# Reshaping a minibinder against a bacterial DUF559 protein

We start with an 88-residue minibinder that lays its first helix along a bacterial DUF559 domain-containing protein, with its second helix also touching.

Here is the target: MSLRGDSLYFPYNPALVARAKILRKNMTSTERKLWFEYLRQFPLKVYRQRPIDHYIVDFFCPKLKLVIEVDGETHFIDEAQEYDRVRSEILQGYGLKILRFTNDEVLQNFSAVCTSIEENLPF

And here is our starting design: MSKLEELKLKMEGLVRIIEFNENNIKEEKQIIKNKEEFVKNNPGKVTQKYLQELPMHKVFLEQHKEYLKEAKVNYVKTAKEYEKVAAQ

Predicted structure:
Amino acid sequence: MSLRGDSLYFPYNPALVARAKILRKNMTSTERKLWFEYLRQFPLKVYRQRPIDHYIVDFFCPKLKLVIEVDGETHFIDEAQEYDRVRSEILQGYGLKILRFTNDEVLQNFSAVCTSIEENLPF
Amino acid sequence: MSKLEELKLKMEGLVRIIEFNENNIKEEKQIIKNKEEFVKNNPGKVTQKYLQELPMHKVFLEQHKEYLKEAKVNYVKTAKEYEKVAAQ
């Protein structure tokens, strides 16, 4: 018997699927580092560039209700900052926890990033 | 985007969150009811896994109720802010 978290279902806009596929093929170097060096081998399934609601999240672990994002863009676009605040509120309203790391944290302090993510495991 | 557009997007998202939690509350209530009936009607046949799942669904139910309450409060607050900004 599966738990409620096993449904893995959150509503999403189907129009985002094509864009999500493009983003998976064009991950930033920082996202690629986090994925290939850590998240791909994570004990629980992690999806890359997953549509949720009207948004695409960088990494998503359904069992943990955990979104992981590498922040590389908000400092350059004021409109993006307002959108990002609403986005965070909506995602959190679904019960999702959001972990955000800067590009520098992933590149310069990788082990601490991995530890922060690992702390969310029930083990 | 304008402040009004931001608030409108937030209200629309809160409606989706409300609906999501309402649906999950209904689902969890049905799951709990079915499991409680099974336990009552099948004494001695209940596995340890089954006994562990019931409290978990009760926790999920309470979480959805909490998120629903918060989303409704946030909707009202956001709608009031929208009216205030629109009047400027």

Along the binder's first helix, Glu6 sits near target Glu82, while Lys10 and Arg16 form salt bridges with target Glu89 and Asp53. Binder Ile17 rests against target Ile90, Gly93 and Tyr94, with binder Phe20 alongside. Every structure and outcome here comes from comparing computer-predicted interfaces, and none is measured.

## Trial 1: Glu6Asp and Phe20Leu

We shorten the acid near target Glu82 and replace the ring touching target Phe10, Pro11 and Tyr94. Once both mutations are in, predicted affinity is far lower. No reliable binding position emerges, and we cannot separate their effects.

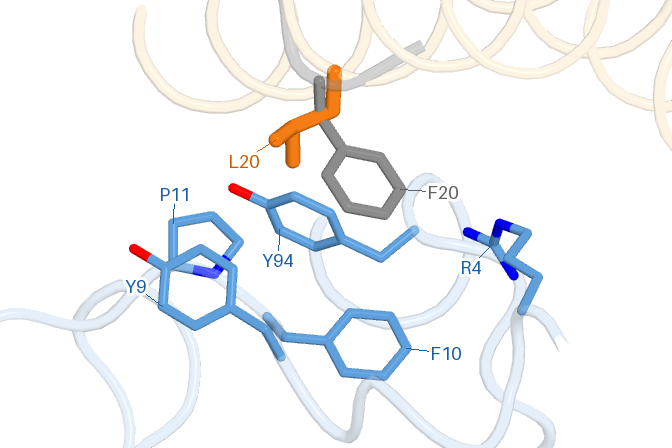
Phe20Leu is overlaid on the earlier pose, with the old side chain gray, the new one orange, and target residues including Phe10, Pro11 and Tyr94 blue. In every panel, a dashed line is a polar contact in that particular model; the text goes by what most predictions agree on, which may be fewer bonds.

## Trial 2: Arg16Thr

Binder Arg16 pairs with target Asp53 and hydrogen-bonds to His54. Prediction places threonine far below the current lead, still our starting design. The binder's placement becomes uncertain, perhaps because threonine is too short to reach that loop.

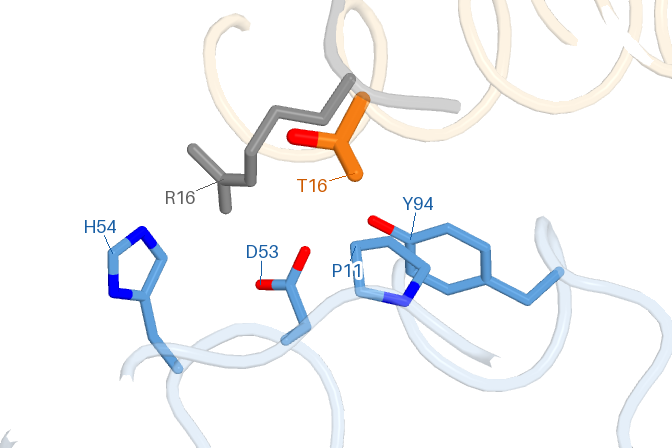
Arg16Thr is overlaid on the earlier pose beside target Asp53 and His54.

## Trial 3: Tyr67Glu

On the binder's second helix, Tyr67 lies against target Gly95. The predicted effect of glutamate on binding is strongly detrimental. We get no dependable pose; a charge probably makes a poor cover for that stretch of backbone.

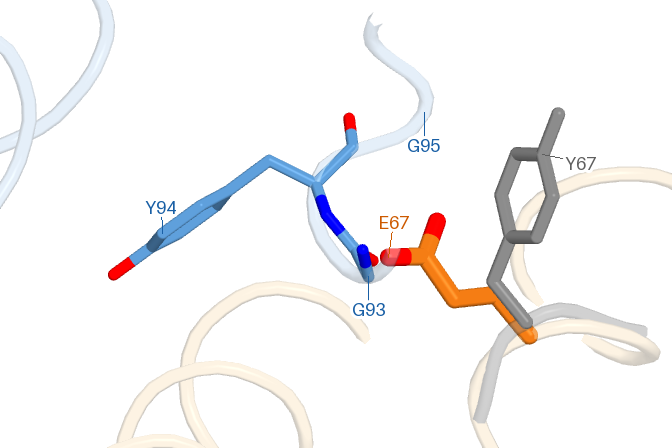
Tyr67Glu is overlaid on the earlier pose near target Gly93, Tyr94 and Gly95.

## Trial 4: Glu6Asp and Arg16Glu

Now we shorten the acid near target Glu82 and reverse the charge facing target Asp53. With both in place, expected affinity is much lower. The complex cannot be modelled confidently. Repulsion from Asp53 is plausible, although neither mutation is isolated.

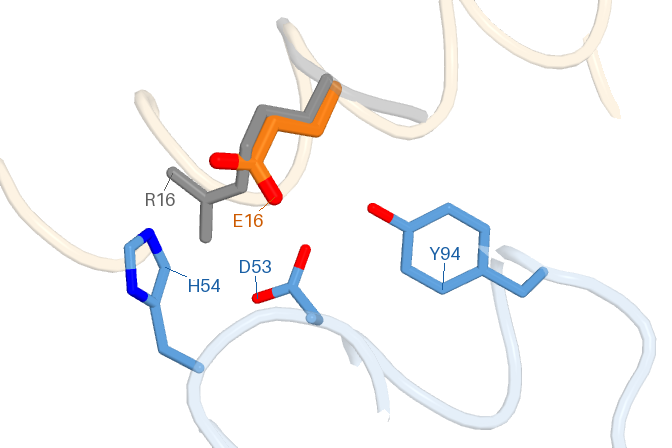
Arg16Glu is overlaid on the earlier pose beside target Asp53 and His54.

## Trial 5: Phe20Gly

Here we remove the side chain that meets target Phe10, Pro11 and Tyr94. Modelling puts this far below the current lead, without a trustworthy pose. Glycine likely leaves that hydrophobic patch uncovered, and may also loosen the helix.

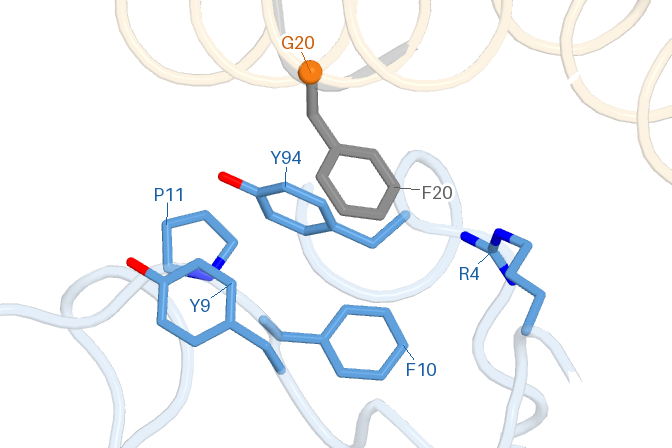
Phe20Gly is overlaid on the earlier pose facing target Phe10, Pro11 and Tyr94.

## Trial 6: Met1Lys and Tyr67His

At the binder's tip, the Met1 backbone hydrogen-bonds to target Glu79, while binder Tyr67 covers target Gly95. The pair's computed effect on binding is detrimental. The binder shifts, its Lys1 finds no lasting partner, and its His67 only grazes target Gly93 and Gly95. Either loss could matter.

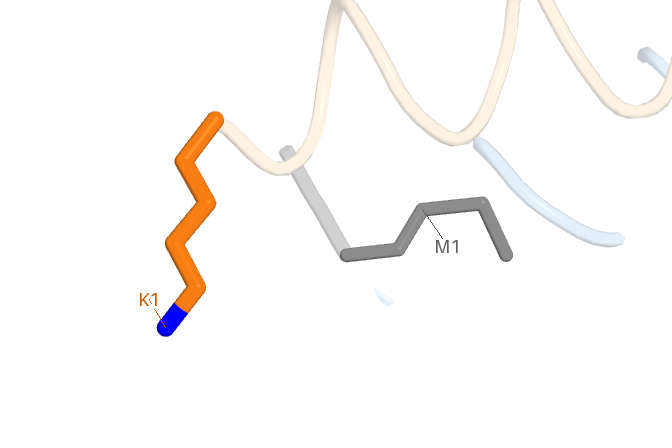
Met1Lys appears with the old binder overlaid on the new pose and no target residue close enough to draw.

## Trial 7: Glu6Ile

Binder Glu6 holds its negative charge close to another, Glu82 on a target helix. Once isoleucine is there, predicted affinity is far higher, and this becomes the current lead.

Ile6 packs against Glu82, and binder Lys10 gains contact with target Val86, although binder Met1 loses its hydrogen bond. We have probably traded repulsion for a snug fit. Remember that even glutamate has carbons for a nonpolar neighbour to lean on.

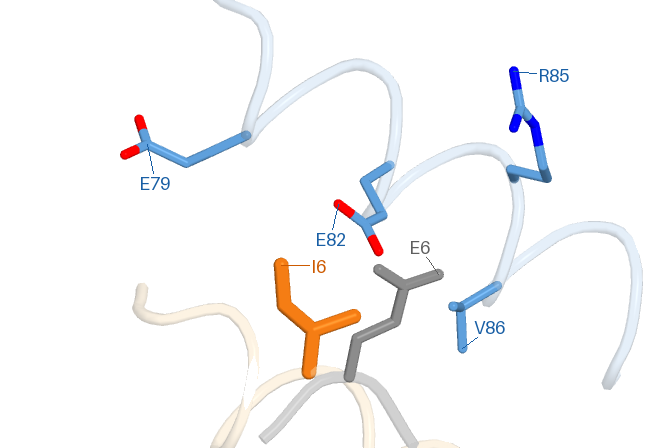
Glu6Ile is shown with target Glu79, Glu82, Arg85 and Val86.

## Trial 8: Asn21Leu

Asn21, on the binder's first helix, hydrogen-bonds to the backbone of target Gly93. Prediction places leucine about level with the current lead, which we keep. Leucine merely brushes Gly93, suggesting that asparagine's bond brings little net benefit.

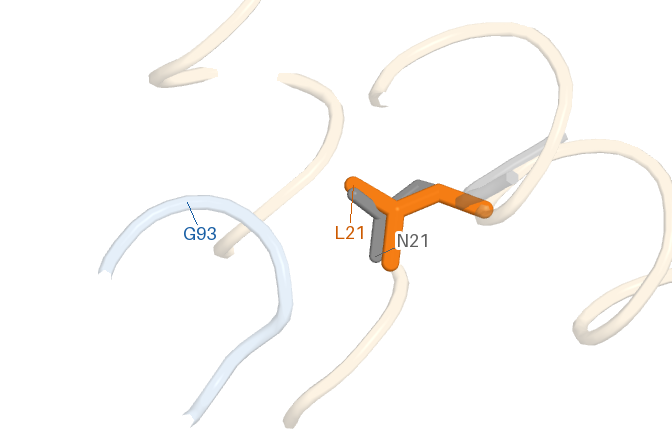
Asn21Leu is shown beside target Gly93.

## Trial 9: Met1Ile and Ile6Arg

Binder Met1 now grazes target Glu79 and Tyr83, and binder Ile6 leans on target Glu82. The modelled effect of these mutations on binding is strongly detrimental.

Ile1 still skims Glu79, while Arg6 both packs and forms a salt bridge with Glu82. These contacts do not explain the drop: an attractive charge pair is no guarantee of a better design.

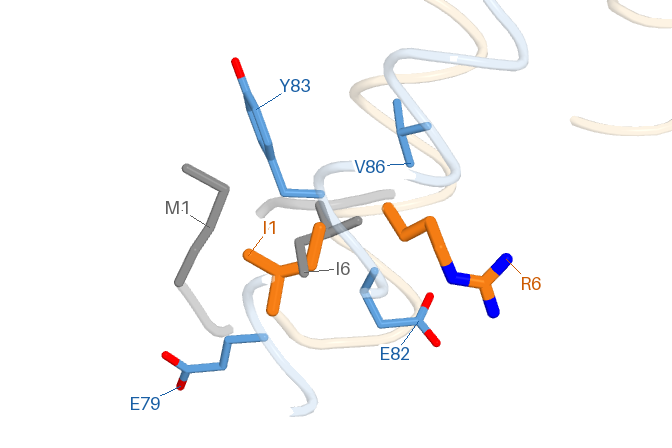
Ile6Arg and Met1Ile are shown with target Glu79, Glu82, Tyr83 and Val86.

## Trial 10: Glu28Gln and Gln63Asn

Glu28, on the binder's first helix, has no regular partner, and Gln63, on its second, just reaches target Lys65. With both mutations in, expected affinity is higher, and we carry both forward.

Gln28 hydrogen-bonds to the backbone of target Gly5, while Asn63 makes no stable contact. The second helix also engages: binder His57 and Phe60 settle against Gly5, and binder His64 hydrogen-bonds to target Asp6. Removing a negative charge near Asp6 may allow this approach, but the credit belongs to the pair.

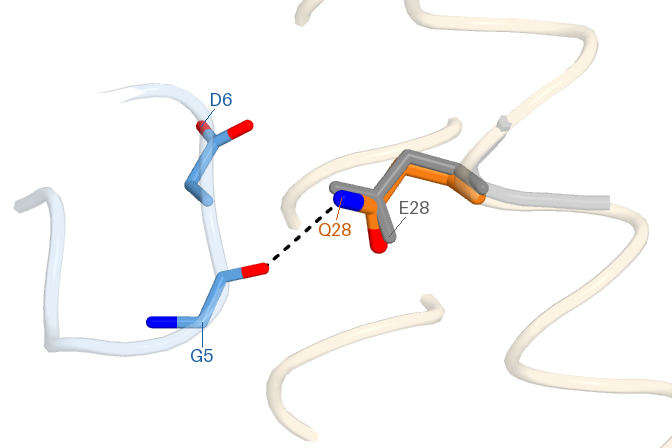
Glu28Gln is shown beside target Gly5 and Asp6.

## Trial 11: Phe38Met

Farther along the binder's first helix, Phe38 has no consistent target contact. Modelling puts methionine roughly level with the current lead, so phenylalanine stays. Methionine finds no partner either, presumably because this position lies outside the interface.

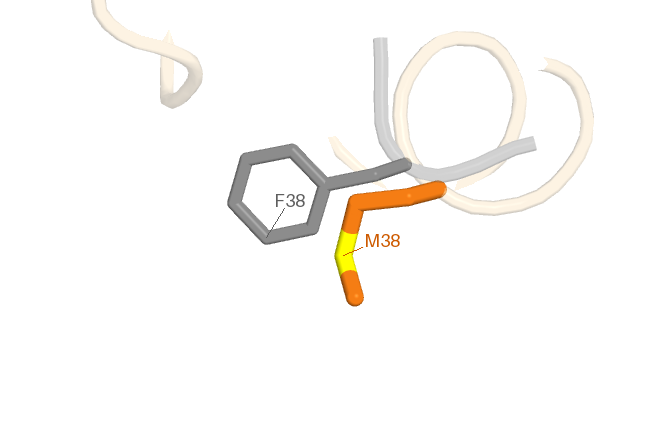
Phe38Met is shown with no target residue near enough to draw.

## Trial 12: Lys3Asn and Asn24Leu

In the same helix, Lys3 has no steady partner, and Asn24 brushes target Asp6 and Ser7. The predicted effect on binding is about neutral, and we keep neither mutation.

Asn3 stays unengaged, and Leu24 grazes target Leu8. As the pose shifts, binder His57 leaves target Gly5, and binder Phe60 trades target Gly5 and Asp6 for Leu8 and Lys65. Gains and losses may cancel.

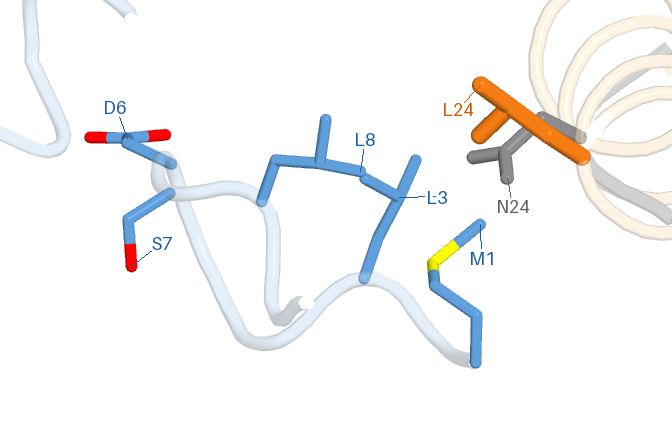
Asn24Leu is shown near target Asp6, Ser7 and Leu8.

## Trial 13: Tyr67Thr

We return to the binder ring lying on target Gly95. Once threonine replaces it, computed affinity is essentially unchanged, and the current lead stands. Threonine rests on target Gly93 instead. The ring therefore seems dispensable here, and glutamate's trouble in the starting design may have been its charge.

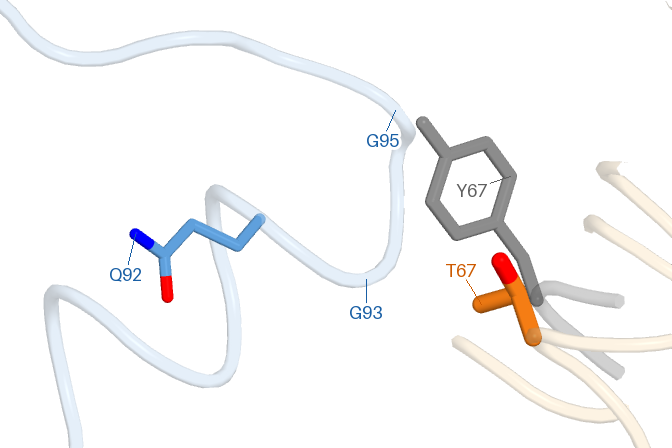
Tyr67Thr is shown with target Gln92, Gly93 and Gly95.

## Trial 14: Arg16Lys and Gln28Met

Binder Arg16 pairs with target Asp53 and lies against His54, while binder Gln28 bonds to target Gly5. Prediction places this variant far below the current lead, with no convincing pose. Lysine keeps the charge but lacks arginine's flat end, and methionine lacks glutamine's amide. Either could be responsible.

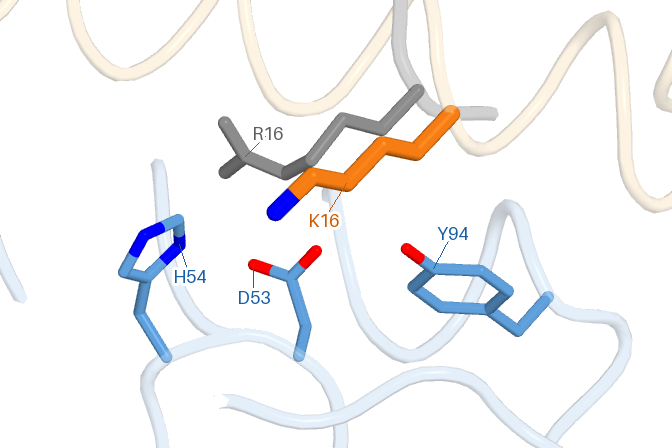
Arg16Lys is shown with target Asp53, His54 and Tyr94.

## Trial 15: Met1Phe and Ile6Thr

In the current lead, the Met1 backbone again bonds to target Glu79, and Ile6 meets target Glu82. The expected effect of the pair on binding is severely detrimental. Phe1 lies against target Tyr83 and Thr6 still meets Glu82, so contacts offer no clear explanation. Threonine's smaller, more polar side chain might contribute, as might the altered tip.

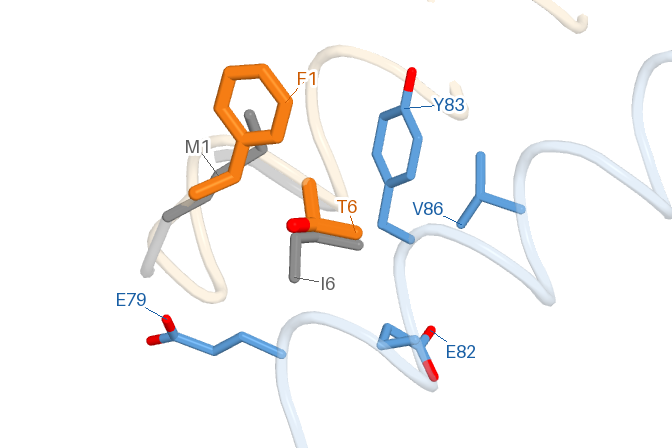
Ile6Thr and Met1Phe are shown with target Glu79, Glu82, Tyr83 and Val86.

## Trial 16: Asn21His

Binder Asn21 still hydrogen-bonds to the backbone of target Gly93. With histidine in the sequence, predicted affinity is higher, making this the current lead. Histidine keeps that bond and adds packing against target Tyr94. Its polar ring apparently does two jobs, where asparagine does one and leucine neither.

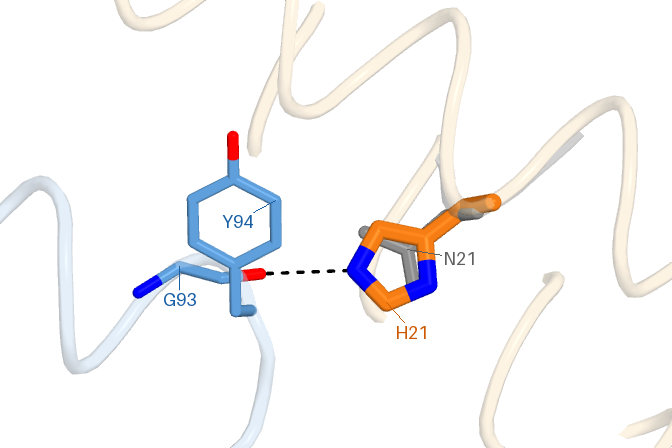
Asn21His is shown beside target Gly93 and Tyr94.

## Trial 17: Arg16Tyr and Lys49Tyr

Binder Arg16 engages target Asp53 and His54, while Lys49, on the binder's second helix, has no lasting contact. Modelling places the two tyrosines about level with the current lead, and neither is kept.

Tyr49 remains unengaged, but Tyr16 spreads across target Pro11, Tyr12, Asp53 and His54. Binder Met1 also gains target Tyr83, and binder Leu9 gains target His54 and Tyr55. Broader packing may make up for the lost salt bridge.

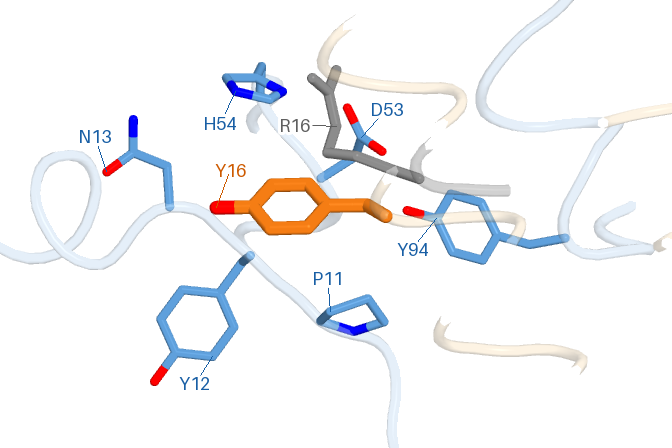
Arg16Tyr is shown with target Pro11, Tyr12, Asp53 and His54.

## What this target wants

Our best design carries Glu6Ile, Asn21His, Glu28Gln and Gln63Asn. It has a confidently predicted interface and ranks far above the start.

Here is its sequence: MSKLEILKLKMEGLVRIIEFHENNIKEQKQIIKNKEEFVKNNPGKVTQKYLQELPMHKVFLENHKEYLKEAKVNYVKTAKEYEKVAAQ

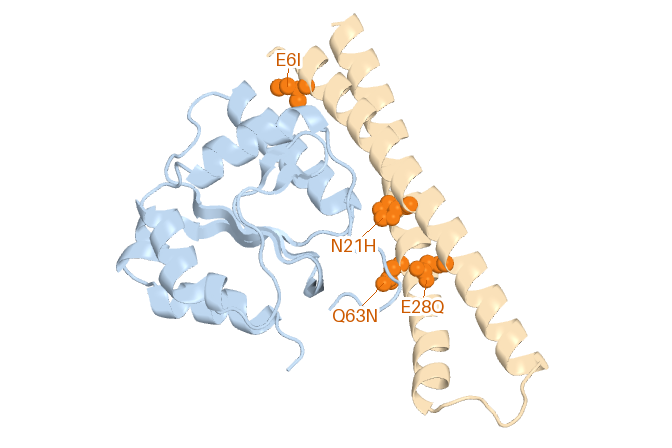
The final complex shows the target in pale blue and the binder in pale orange, with side chains changed from the start as orange spheres.

The predictions favor a hydrophobic centre, with binder Ile17 and Phe20 around target Tyr94, and a hydrogen-bonding ring beside them at position 21. Toward the target helix, they favor nonpolar Ile6 against target Glu82, with Lys10 bridging to target Glu89. Binder position 16 appears to suit a long side chain with a flat end, arginine or possibly tyrosine.

At the target's Gly5 and Asp6 loop, the favored design offers neutral Gln28, supported by His57, Phe60 and His64. Binder position 67 accepts tyrosine or threonine.

Finally, the predictions disfavor small residues at binder positions 16 and 20, and acids at 6 and 67. Arginine or threonine at 6, and lysine or glutamate at 16, also look risky, although we see those only alongside other mutations.